# Antibody Fv design against a SocA-like Panacea domain protein

Target, an antitoxin SocA-like Panacea domain-containing protein from Eubacteriales: MDIWTVADWFLKREAMDHSKLEGMVYLSYAWFYALHHQALFETPGFEALPTYIAEPRLFEKYKASGHKKLMFQGDVNVGKEMDAFLESVYRIYAPADGEALSSYLRQSAPYQKARARQGDFRIALKDMQAYYERQVQSDD

Starting Fv: VH: EVQLQQSGAELVKAGASVKLSCPASGLSFTYFHMHWVKQRPEQGLEWIGRILPDRGSTKFDPKFQGKATITADTSSNTAYLQLSSLTSEDTAVYYCARSAPGVFDYWGQGTTLTVSS VL: DIQMTQSSSSFSVSLGDRVTITCKATEDLEHFLAWYQQKPGSAPRLLISGASLLATGVPSRFSGSGSGKDYTLSITSLQTEDVATYYCQQYADAPLTFGGGTKLEIK

A model of the two together, with the target as the first chain:
């Protein structure tokens, strides 16, 4: 699936600010990999920005919107099983606004390790995978 | 609305086996862990184990290794718990629950199992 | 295995009170802690995920906090419908384990 379809899936359900959208996309990717050991979309480049987690493609598309709520009113077709997965992520995290969700994500080890690393603030996929895979009862 | 409609109450003799069912209505089954949880009044909630239906992979609390078997049928959207060699310790309410991402966001209504000697 | 302890098995409370329920783990949960509400004759209901994230449909008088091994559930302005048993549950590592529960009773 591509990242734009994931983003539009959430924006069709709720108008939300950029940081909430970024958090939803990040959590969808992280949990999908933890459950299925498959990439939800190609070449993720999540970065630990000072206040939230962002993906550069989404950041570039939406940075001009500032704090405005984003929406999508077109059609999103992901199939029944993927729709149910994204709905489960939405149901768990959607009650949080962008600041609450970002604050929650800043407490996670992948974010904190990326912030501490010299060089860049890219979230290491192995750190993300290790953190979220534990919660799905790692393999024996 | 997602519904986990557990099978009805069971009365079973000690030493026998029982298979409890948890059909899901109105949800996709494949991408979710399905869990079973035991509740006795003085023991609280005990996690038995879970299955990921798309791969059939299971994991159990060691206390239930050999006691419990968890299966799923993706064509009928149903998870199953089989308990073997029943004793009075197995008398409890058994819940099925769906998790993703990581928490039990949907619970069945529970099935009461009574084991008679 | 990660053991979960809720230090109080019950509280007697008054309507409108603020109530704090505590939960302690034997290992760092890294915020992978949930809170459930269970009323007699019913299945548990998810209240909080990720230690602090309120589930859909849960009133804002509920909140969660904590980190490491120590977590709390708070209820402000207690209502009659909040009379129930509350369980914490860790989902940091298998086997998944629950606290013993804390029952709220109205004075």
């Amino acid at each position: 699936m591509d990242i734009w379809t994931v983003a539009d899936w959430f924006l069709k359900r709720e108008a939300m600010d950029h940081s909430k959208l970024e958090g939803m996309v990040y959590l969808s990717y992280a949990w999908f990999y933890a459950l299925h050991h498959q990439a939800l979309f190609e070449t993720p480049g999540f970065e630990a920005l000072p206040t939230y987690i962002a993906e550069p493609r989404l950041f570039e598309k939406y940075k001009a919107s500032g704090h405005k709520k984003l929406m999508f009113q077109g059609d999103v077709n992901v199939g029944k099983e993927m729709d149910a997965f994204l709905e489960s992520v939405y149901r768990i995290y959607a009650p949080a606004d962008g600041e609450a969700l970002s604050s929650y994500l800043r407490q996670s080890a992948p974010y904190q390790k990326a912030r501490a690393r010299q060089g860049d603030f890219r979230i290491a996929l192995k750190d993300m995978q290790a953190y979220y895979e534990r919660q799905v009862q790692s393999d024996d | 609305e997602v519904q986990l409609q557990q099978s009805g109450a069971e009365l079973v003799k000690a030493g026998a086996s029982v298979k409890l069912s948890c059909p899901a209505s109105g949800l996709s089954f494949t991408y979710f862990h399905m869990h079973w949880v035991k509740q006795r009044p003085e023991q609280g909630l005990e996690w038995i184990g879970r299955i990921l239906p798309d791969r059939g992979s299971t994991k159990f609390d060691p206390k239930f290794q050999g006691k419990a078997t968890i299966t799923a049928d993706t064509s009928s959207n149903t998870a199953y718990l089989q308990l073997s060699s029943l004793t009075s310790e197995d008398t409890a309410v058994y819940y099925c629950a769906r998790s993703a991402p990581g928490v039990f966001d949907y619970w069945g209504q529970g099935t009461t199992l009574t084991v008679s000697s | 295995d990660i053991q979960m302890t809720q230090s109080s098995s019950s509280f007697s409370v008054s309507l409108g009170d603020r109530v704090t329920i505590t939960c302690k783990a034997t290992e760092d949960l890294e915020h992978f802690l949930a809170w459930y509400q269970q009323k007699p004759g019913s299945a548990p209901r998810l209240l909080i995920s990720g230690a602090s994230l309120l589930a859909t449909g849960v009133p804002s008088r509920f909140s969660g906090s904590g980190s490491g091994k120590d977590y709390t559930l708070s209820i402000t302005s207690l209502q009659t419908e909040d009379v129930a048993t509350y369980y914490c549950q860790q989902y940091a590592d298998a086997p998944l384990t629950f606290g013993g529960g804390t029952k709220l009773e109205i004075k």

HC and LC mark the antibody's heavy and light chains, each numbered sequentially; residues without a prefix belong to the target. All structures and outcomes here were computed, and none was measured.

## The site

The site was mostly helical. In the starting model, the heavy chain lay against W31, L35, H36 and the stretch from E81 to I92, with HC D105 and HC Y106 meeting R91. The light chain reached Y93, Y104, Q107 and Y131. Both chains touched the C-terminal segment, which ends in the acidic D139 and D140. This design was the first baseline.

## Round 1: HC S28N + HC Y106W + LC Y91R

The predicted consequence of HC S28N + HC Y106W + LC Y91R was much weaker binding. HC S28 had rested against E81, HC Y106 had hydrogen-bonded to R91, and LC Y91 had touched Q135. The variant could not be placed reliably, so the cause remained unclear.

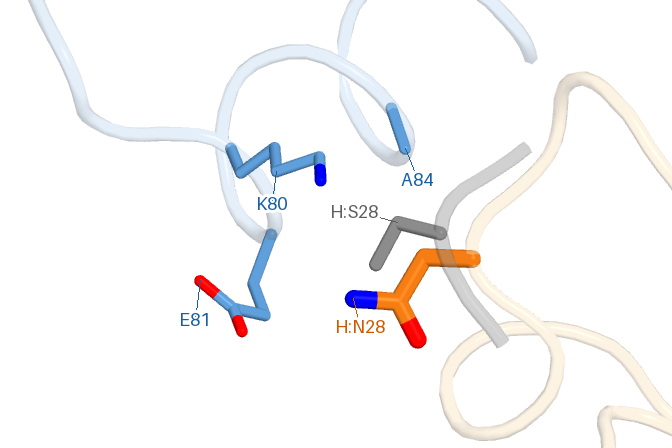
HC S28N near K80, E81 and A84, with old side chains gray, new ones orange and target residues blue. Dashes in these pictures mark polar contacts in a single prediction; some don't hold up in repeat predictions, and the text doesn't count them.

## Round 2: HC S28D + HC T30V + HC Y106L

HC S28D + HC T30V + HC Y106L probably made a far worse binder, again without a dependable pose. Aspartate may have been repelled by E81, and leucine could not replace the tyrosine's hydrogen bond to R91. HC T30 had only grazed H36 and E81.

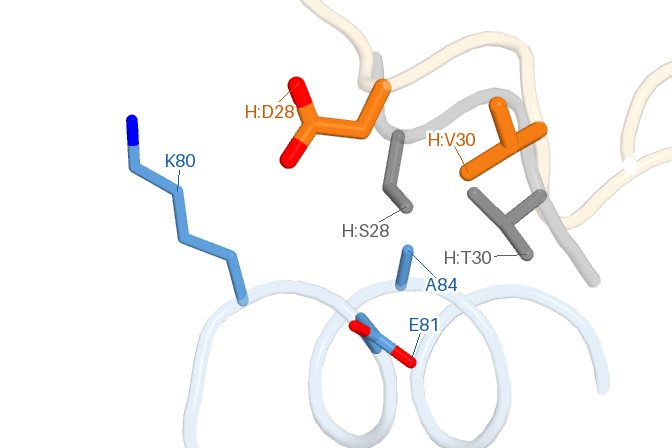
HC S28D and HC T30V near K80, E81 and A84.

## Round 3: HC P101F + LC E30L + LC S52E

Computationally, HC P101F + LC E30L + LC S52E bound better than the baseline and replaced it. In CDR-H3, HC P101 had touched W31 and I92; phenylalanine also reached L35, F85, S88 and V89, a largely hydrophobic pocket. LC E52 leaned on Y104, which serine had hardly reached, and hydrogen-bonded to Q107. LC L30 gave up a salt bridge to R134 but kept its backbone bond to Y131. No single change could be credited.

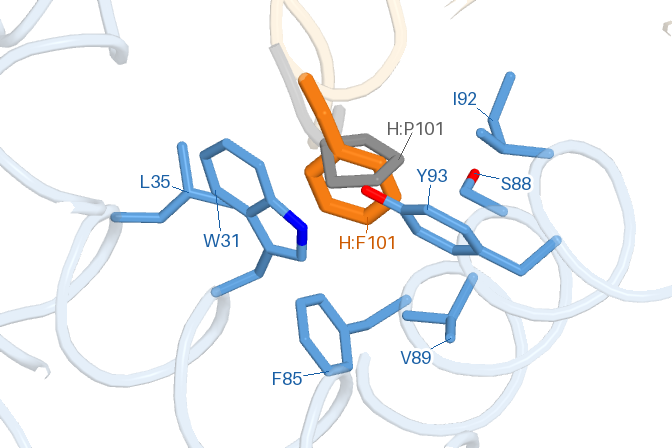
HC P101F among W31, L35, F85, V89 and I92.

## Round 4: HC Y31N + HC F101R + LC L30Q

HC Y31N + HC F101R + LC L30Q sharply weakened predicted binding. The changes removed an aromatic ring beside E81, put a charge where the pocket had held phenylalanine, and replaced the leucine against R134. Burying arginine was plausibly costly, but no reliable pose emerged to show it.

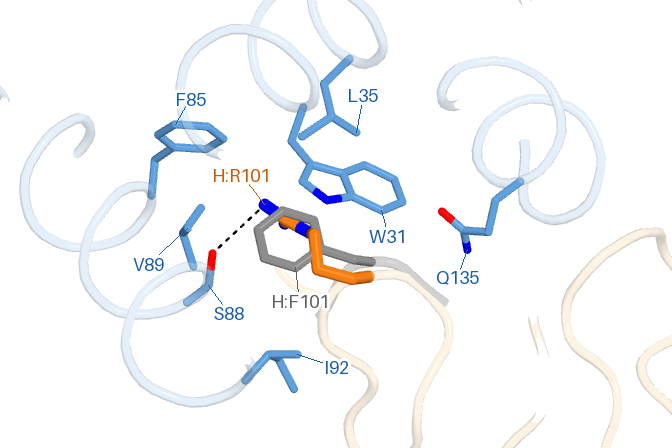
HC F101R near W31, L35, F85 and I92.

## Round 5: HC F101W + LC F32V + LC L96N

With HC F101W + LC F32V + LC L96N, the target was expected to be held far more weakly. Tryptophan kept the pocket contacts and added Y93, while LC N96 gained a hydrogen bond to Q137. However, LC V32 no longer reached W31, and HC D105 lost its backbone bond to R91. Those losses, or crowding by the larger ring, may have outweighed the gains.

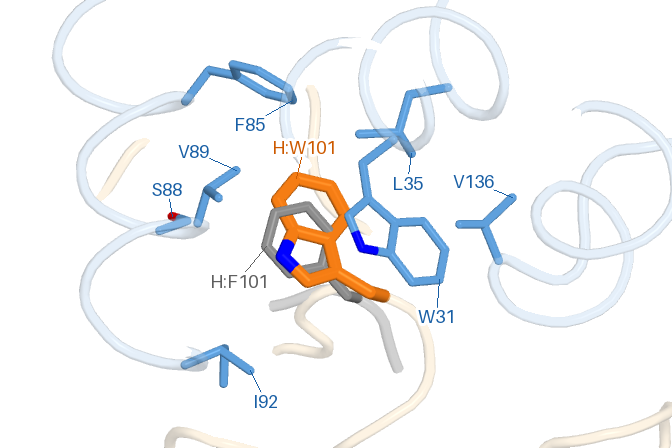
HC F101W among W31, L35, F85 and I92.

## Round 6: HC L52F + HC V103F + LC L53P

HC L52F + HC V103F + LC L53P was expected to weaken the complex greatly, and its pose was uncertain. LC L53 had sat against Y93 and Y104, and proline may have lost that packing or distorted CDR-L2. The phenylalanines replaced residues that only brushed D139 and I92.

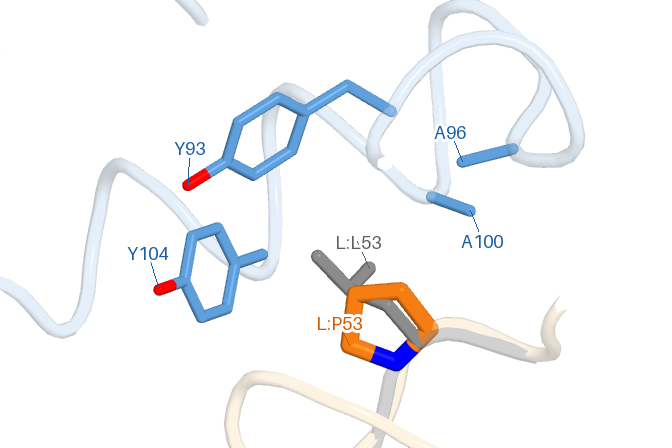
LC L53P near Y93, A96 and Y104, with the variant laid onto the earlier design's pose.

## Round 7: HC H35Q + HC Y106W + LC H31F

The modelled consequence of HC H35Q + HC Y106W + LC H31F was weaker binding. HC W106 stayed against R91 and LC F31 against Q107, but each lost its predecessor's hydrogen bond, suggesting that ring packing alone served these polar partners less well. HC Q35 lost a marginal contact with Q137.

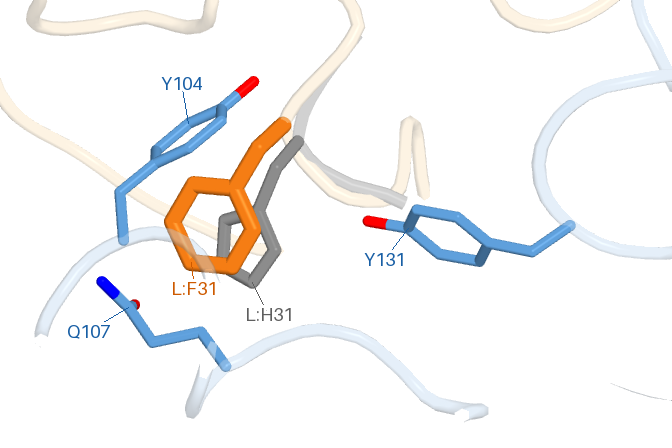
LC H31F near Y104, Q107 and Y131.

## Round 8: LC L30E + LC A51G + LC A55L

LC L30E + LC A51G + LC A55L probably made a better binder and became the baseline. Glutamate restored the salt bridge to R134. LC A55 had scarcely touched P95, whereas leucine reached R91 and I92, adding nonpolar contact along that helix. Either could have helped. LC 51 had no lasting target contact before or after.

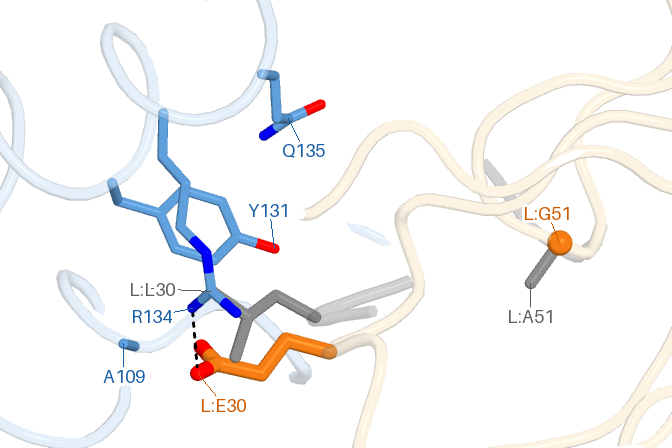
LC L30E and LC A51G with A109, Y131, R134 and Q135.

## Round 9: HC F101Y + HC G102A + HC D105L

In the calculation, HC F101Y + HC G102A + HC D105L bound far less favorably than the baseline. Tyrosine added hydrogen bonds to S88 and the V89 backbone, and alanine settled against Q135. HC L105 touched S88 and R91 but forfeited the salt bridge and backbone bond to R91. That loss was a plausible cause, particularly with the like-charged HC R98 nearby.

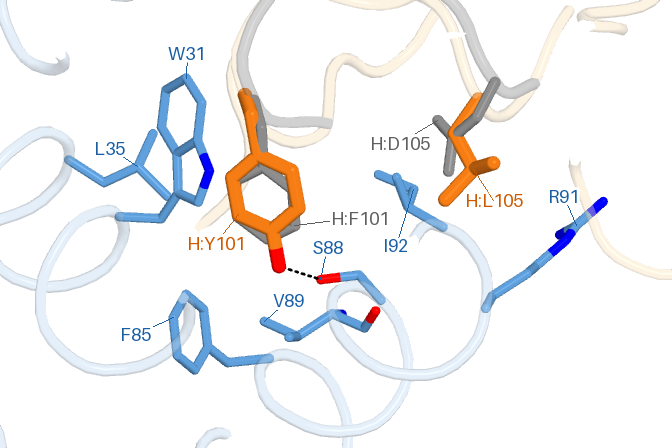
HC F101Y and HC D105L near W31, S88, V89 and R91.

## Round 10: HC F101P + LC E52K

HC F101P + LC E52K had little effect on predicted binding, and the baseline stayed. Proline retreated to W31 and I92, while lysine kept the contact with Y104 but lost the bond to Q107. Unless the changes offset each other, neither the filled pocket nor that bond was essential.

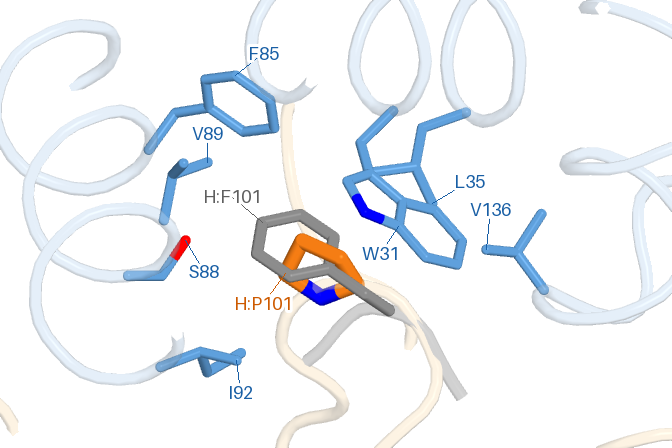
HC F101P near W31, L35, F85 and I92.

## Round 11: HC S57T + HC F101G

With HC S57T + HC F101G, the target was expected to be held more tightly, and this became the baseline. Glycine all but vacated the pocket, just skimming W31 and Y93. In CDR-H2, threonine traded serine's hydrogen bond to D139 for packing against it, and HC T58 gained a backbone-to-backbone bond with D140. A better grip on the tail or a more flexible CDR-H3 could explain the gain.

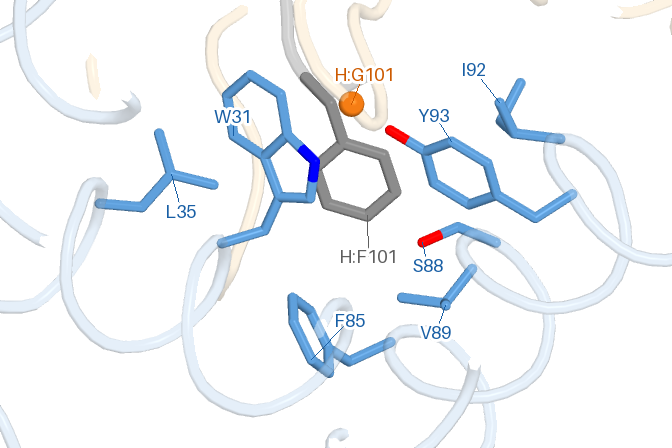
HC F101G near W31, F85, I92 and Y93.

## Round 12: HC G101Y + LC L55W + LC A94N

HC G101Y + LC L55W + LC A94N was predicted to weaken the complex severely. Tyrosine refilled the pocket and bonded to S88, LC W55 kept leucine's partners R91 and I92, and LC N94 gained a bond to the R134 backbone. Yet HC Y31 lost its backbone bond to H36, HC H33 left L35, and HC T58 switched from D140 to D139. The added bulk may have shifted the interface.

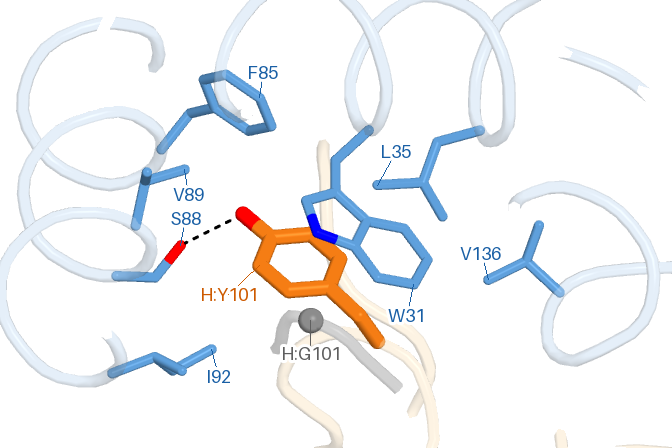
HC G101Y among W31, L35, F85, S88 and I92.

## Round 13: HC R50Y + HC K59F + LC Y91L

HC R50Y + HC K59F + LC Y91L roughly preserved predicted binding and was not carried forward. HC Y50 lost arginine's bond to the Q135 backbone, and HC F59 lost lysine's salt bridge to D140, touching only S138. LC L91 gained a backbone bond to Q135, which may have compensated.

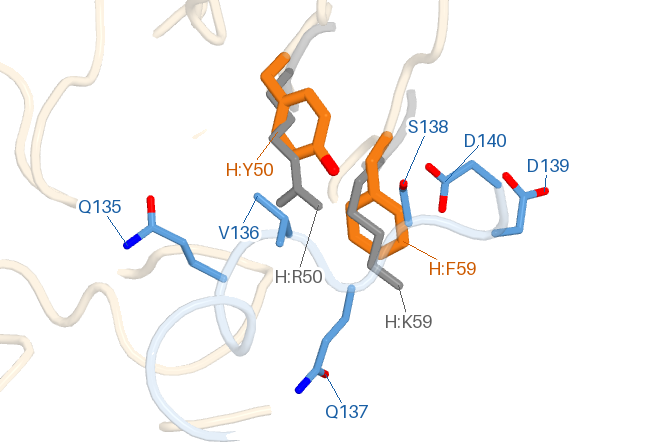
HC K59F and HC R50Y beside the stretch from Q135 to D140.

## Round 14: HC Y31T + HC G102N + LC F32R

HC Y31T + HC G102N + LC F32R probably made a much poorer binder, and no trustworthy pose was found. HC Y31 had spanned F32, H36, E81, M82 and F85, a surface likely too broad for threonine. LC F32 had packed against the aromatic W31 and Y131, while HC G102 had lain close to W31 and Q135. Losing either ring could have hurt.

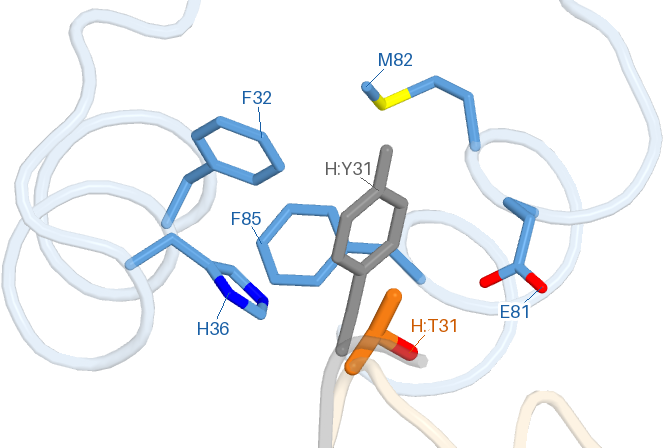
HC Y31T near F32, H36, E81, M82 and F85.

## Round 15: HC T57R + HC G102L + LC L96T

Computationally, HC T57R + HC G102L + LC L96T bound less well than the baseline. Despite its complementary charge, HC R57 did not keep threonine's contact with D139, and the backbone bonds from HC T58 and HC F60 to D140 disappeared. That looser tail may have outweighed the firmer contact of HC L102 with W31 and Q135. LC 96 remained peripheral.

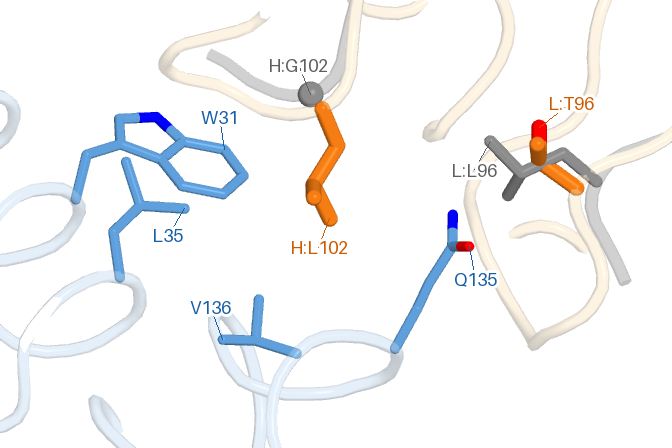
HC G102L and LC L96T near W31, L35, Q135 and V136.

## Round 16: HC A100T + LC L29V + LC A55 position, L55Y

HC A100T + LC L29V + LC L55Y left predicted binding about the same, so the baseline stayed. Threonine turned faint contacts into a hydrogen bond to S88 and packing against I92. LC Y55 kept leucine's contacts and added a bond to R91, while LC 29 stayed off the target. Several CDR-H2 bonds moved from D140 to D139, and HC R55 lost its bond to L35, perhaps cancelling the gains.

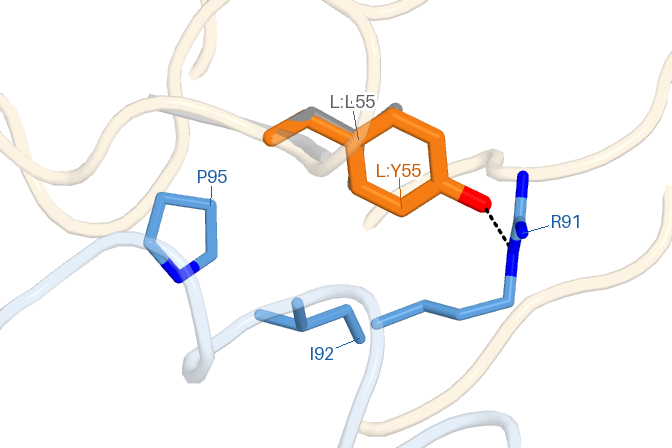
LC L55Y near R91, I92 and P95.

## Final design

The best design came from round 11 and carried HC S57T + HC P101G + LC A51G + LC S52E + LC A55L. It was predicted to bind far better than the starting Fv, with a confidently modelled interface.

Final Fv: VH: EVQLQQSGAELVKAGASVKLSCPASGLSFTYFHMHWVKQRPEQGLEWIGRILPDRGTTKFDPKFQGKATITADTSSNTAYLQLSSLTSEDTAVYYCARSAGGVFDYWGQGTTLTVSS VL: DIQMTQSSSSFSVSLGDRVTITCKATEDLEHFLAWYQQKPGSAPRLLISGGELLLTGVPSRFSGSGSGKDYTLSITSLQTEDVATYYCQQYADAPLTFGGGTKLEIK

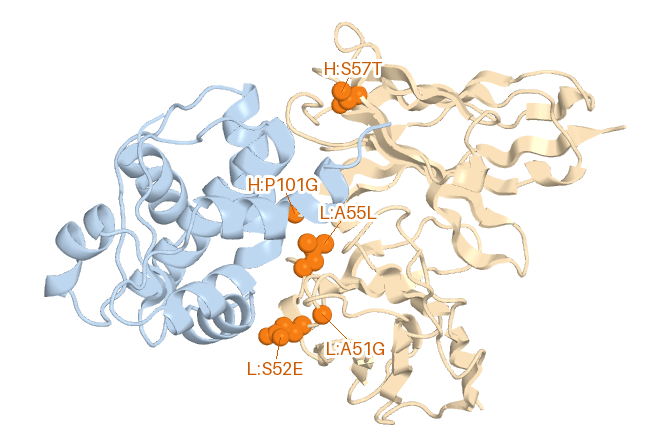
The final complex, with the target pale blue, the binder pale orange and side chains that differ from the start as orange spheres.

## What the predictions favor

Every variant combined changes, so these preferences are inferences. The predictions favored aromatic rings at HC 31, against F32, H36 and F85, and at LC 32, against W31 and Y131. Leucines suited LC 53, beside Y93 and Y104, and LC 55, beside R91 and I92, where tyrosine also seemed tolerated.

The target's arginines were well served by acidic partners: HC D105 for R91 and LC E30 for R134, although LC L30 also appeared in an improved design. Tyrosine was favored at HC 106, where every replacement accompanied a loss. The acidic tail was held by HC T57 and backbone bonds from HC T58 and HC F60, while the HC K59 salt bridge appeared dispensable.

The pocket facing HC 101 did not need filling. Glycine, proline and phenylalanine were all workable, whereas arginine, tryptophan and tyrosine appeared only in much poorer variants. The predictions also leaned against enlarging HC G102, putting proline at LC 53, and adding bulky contacts at the expense of existing ones.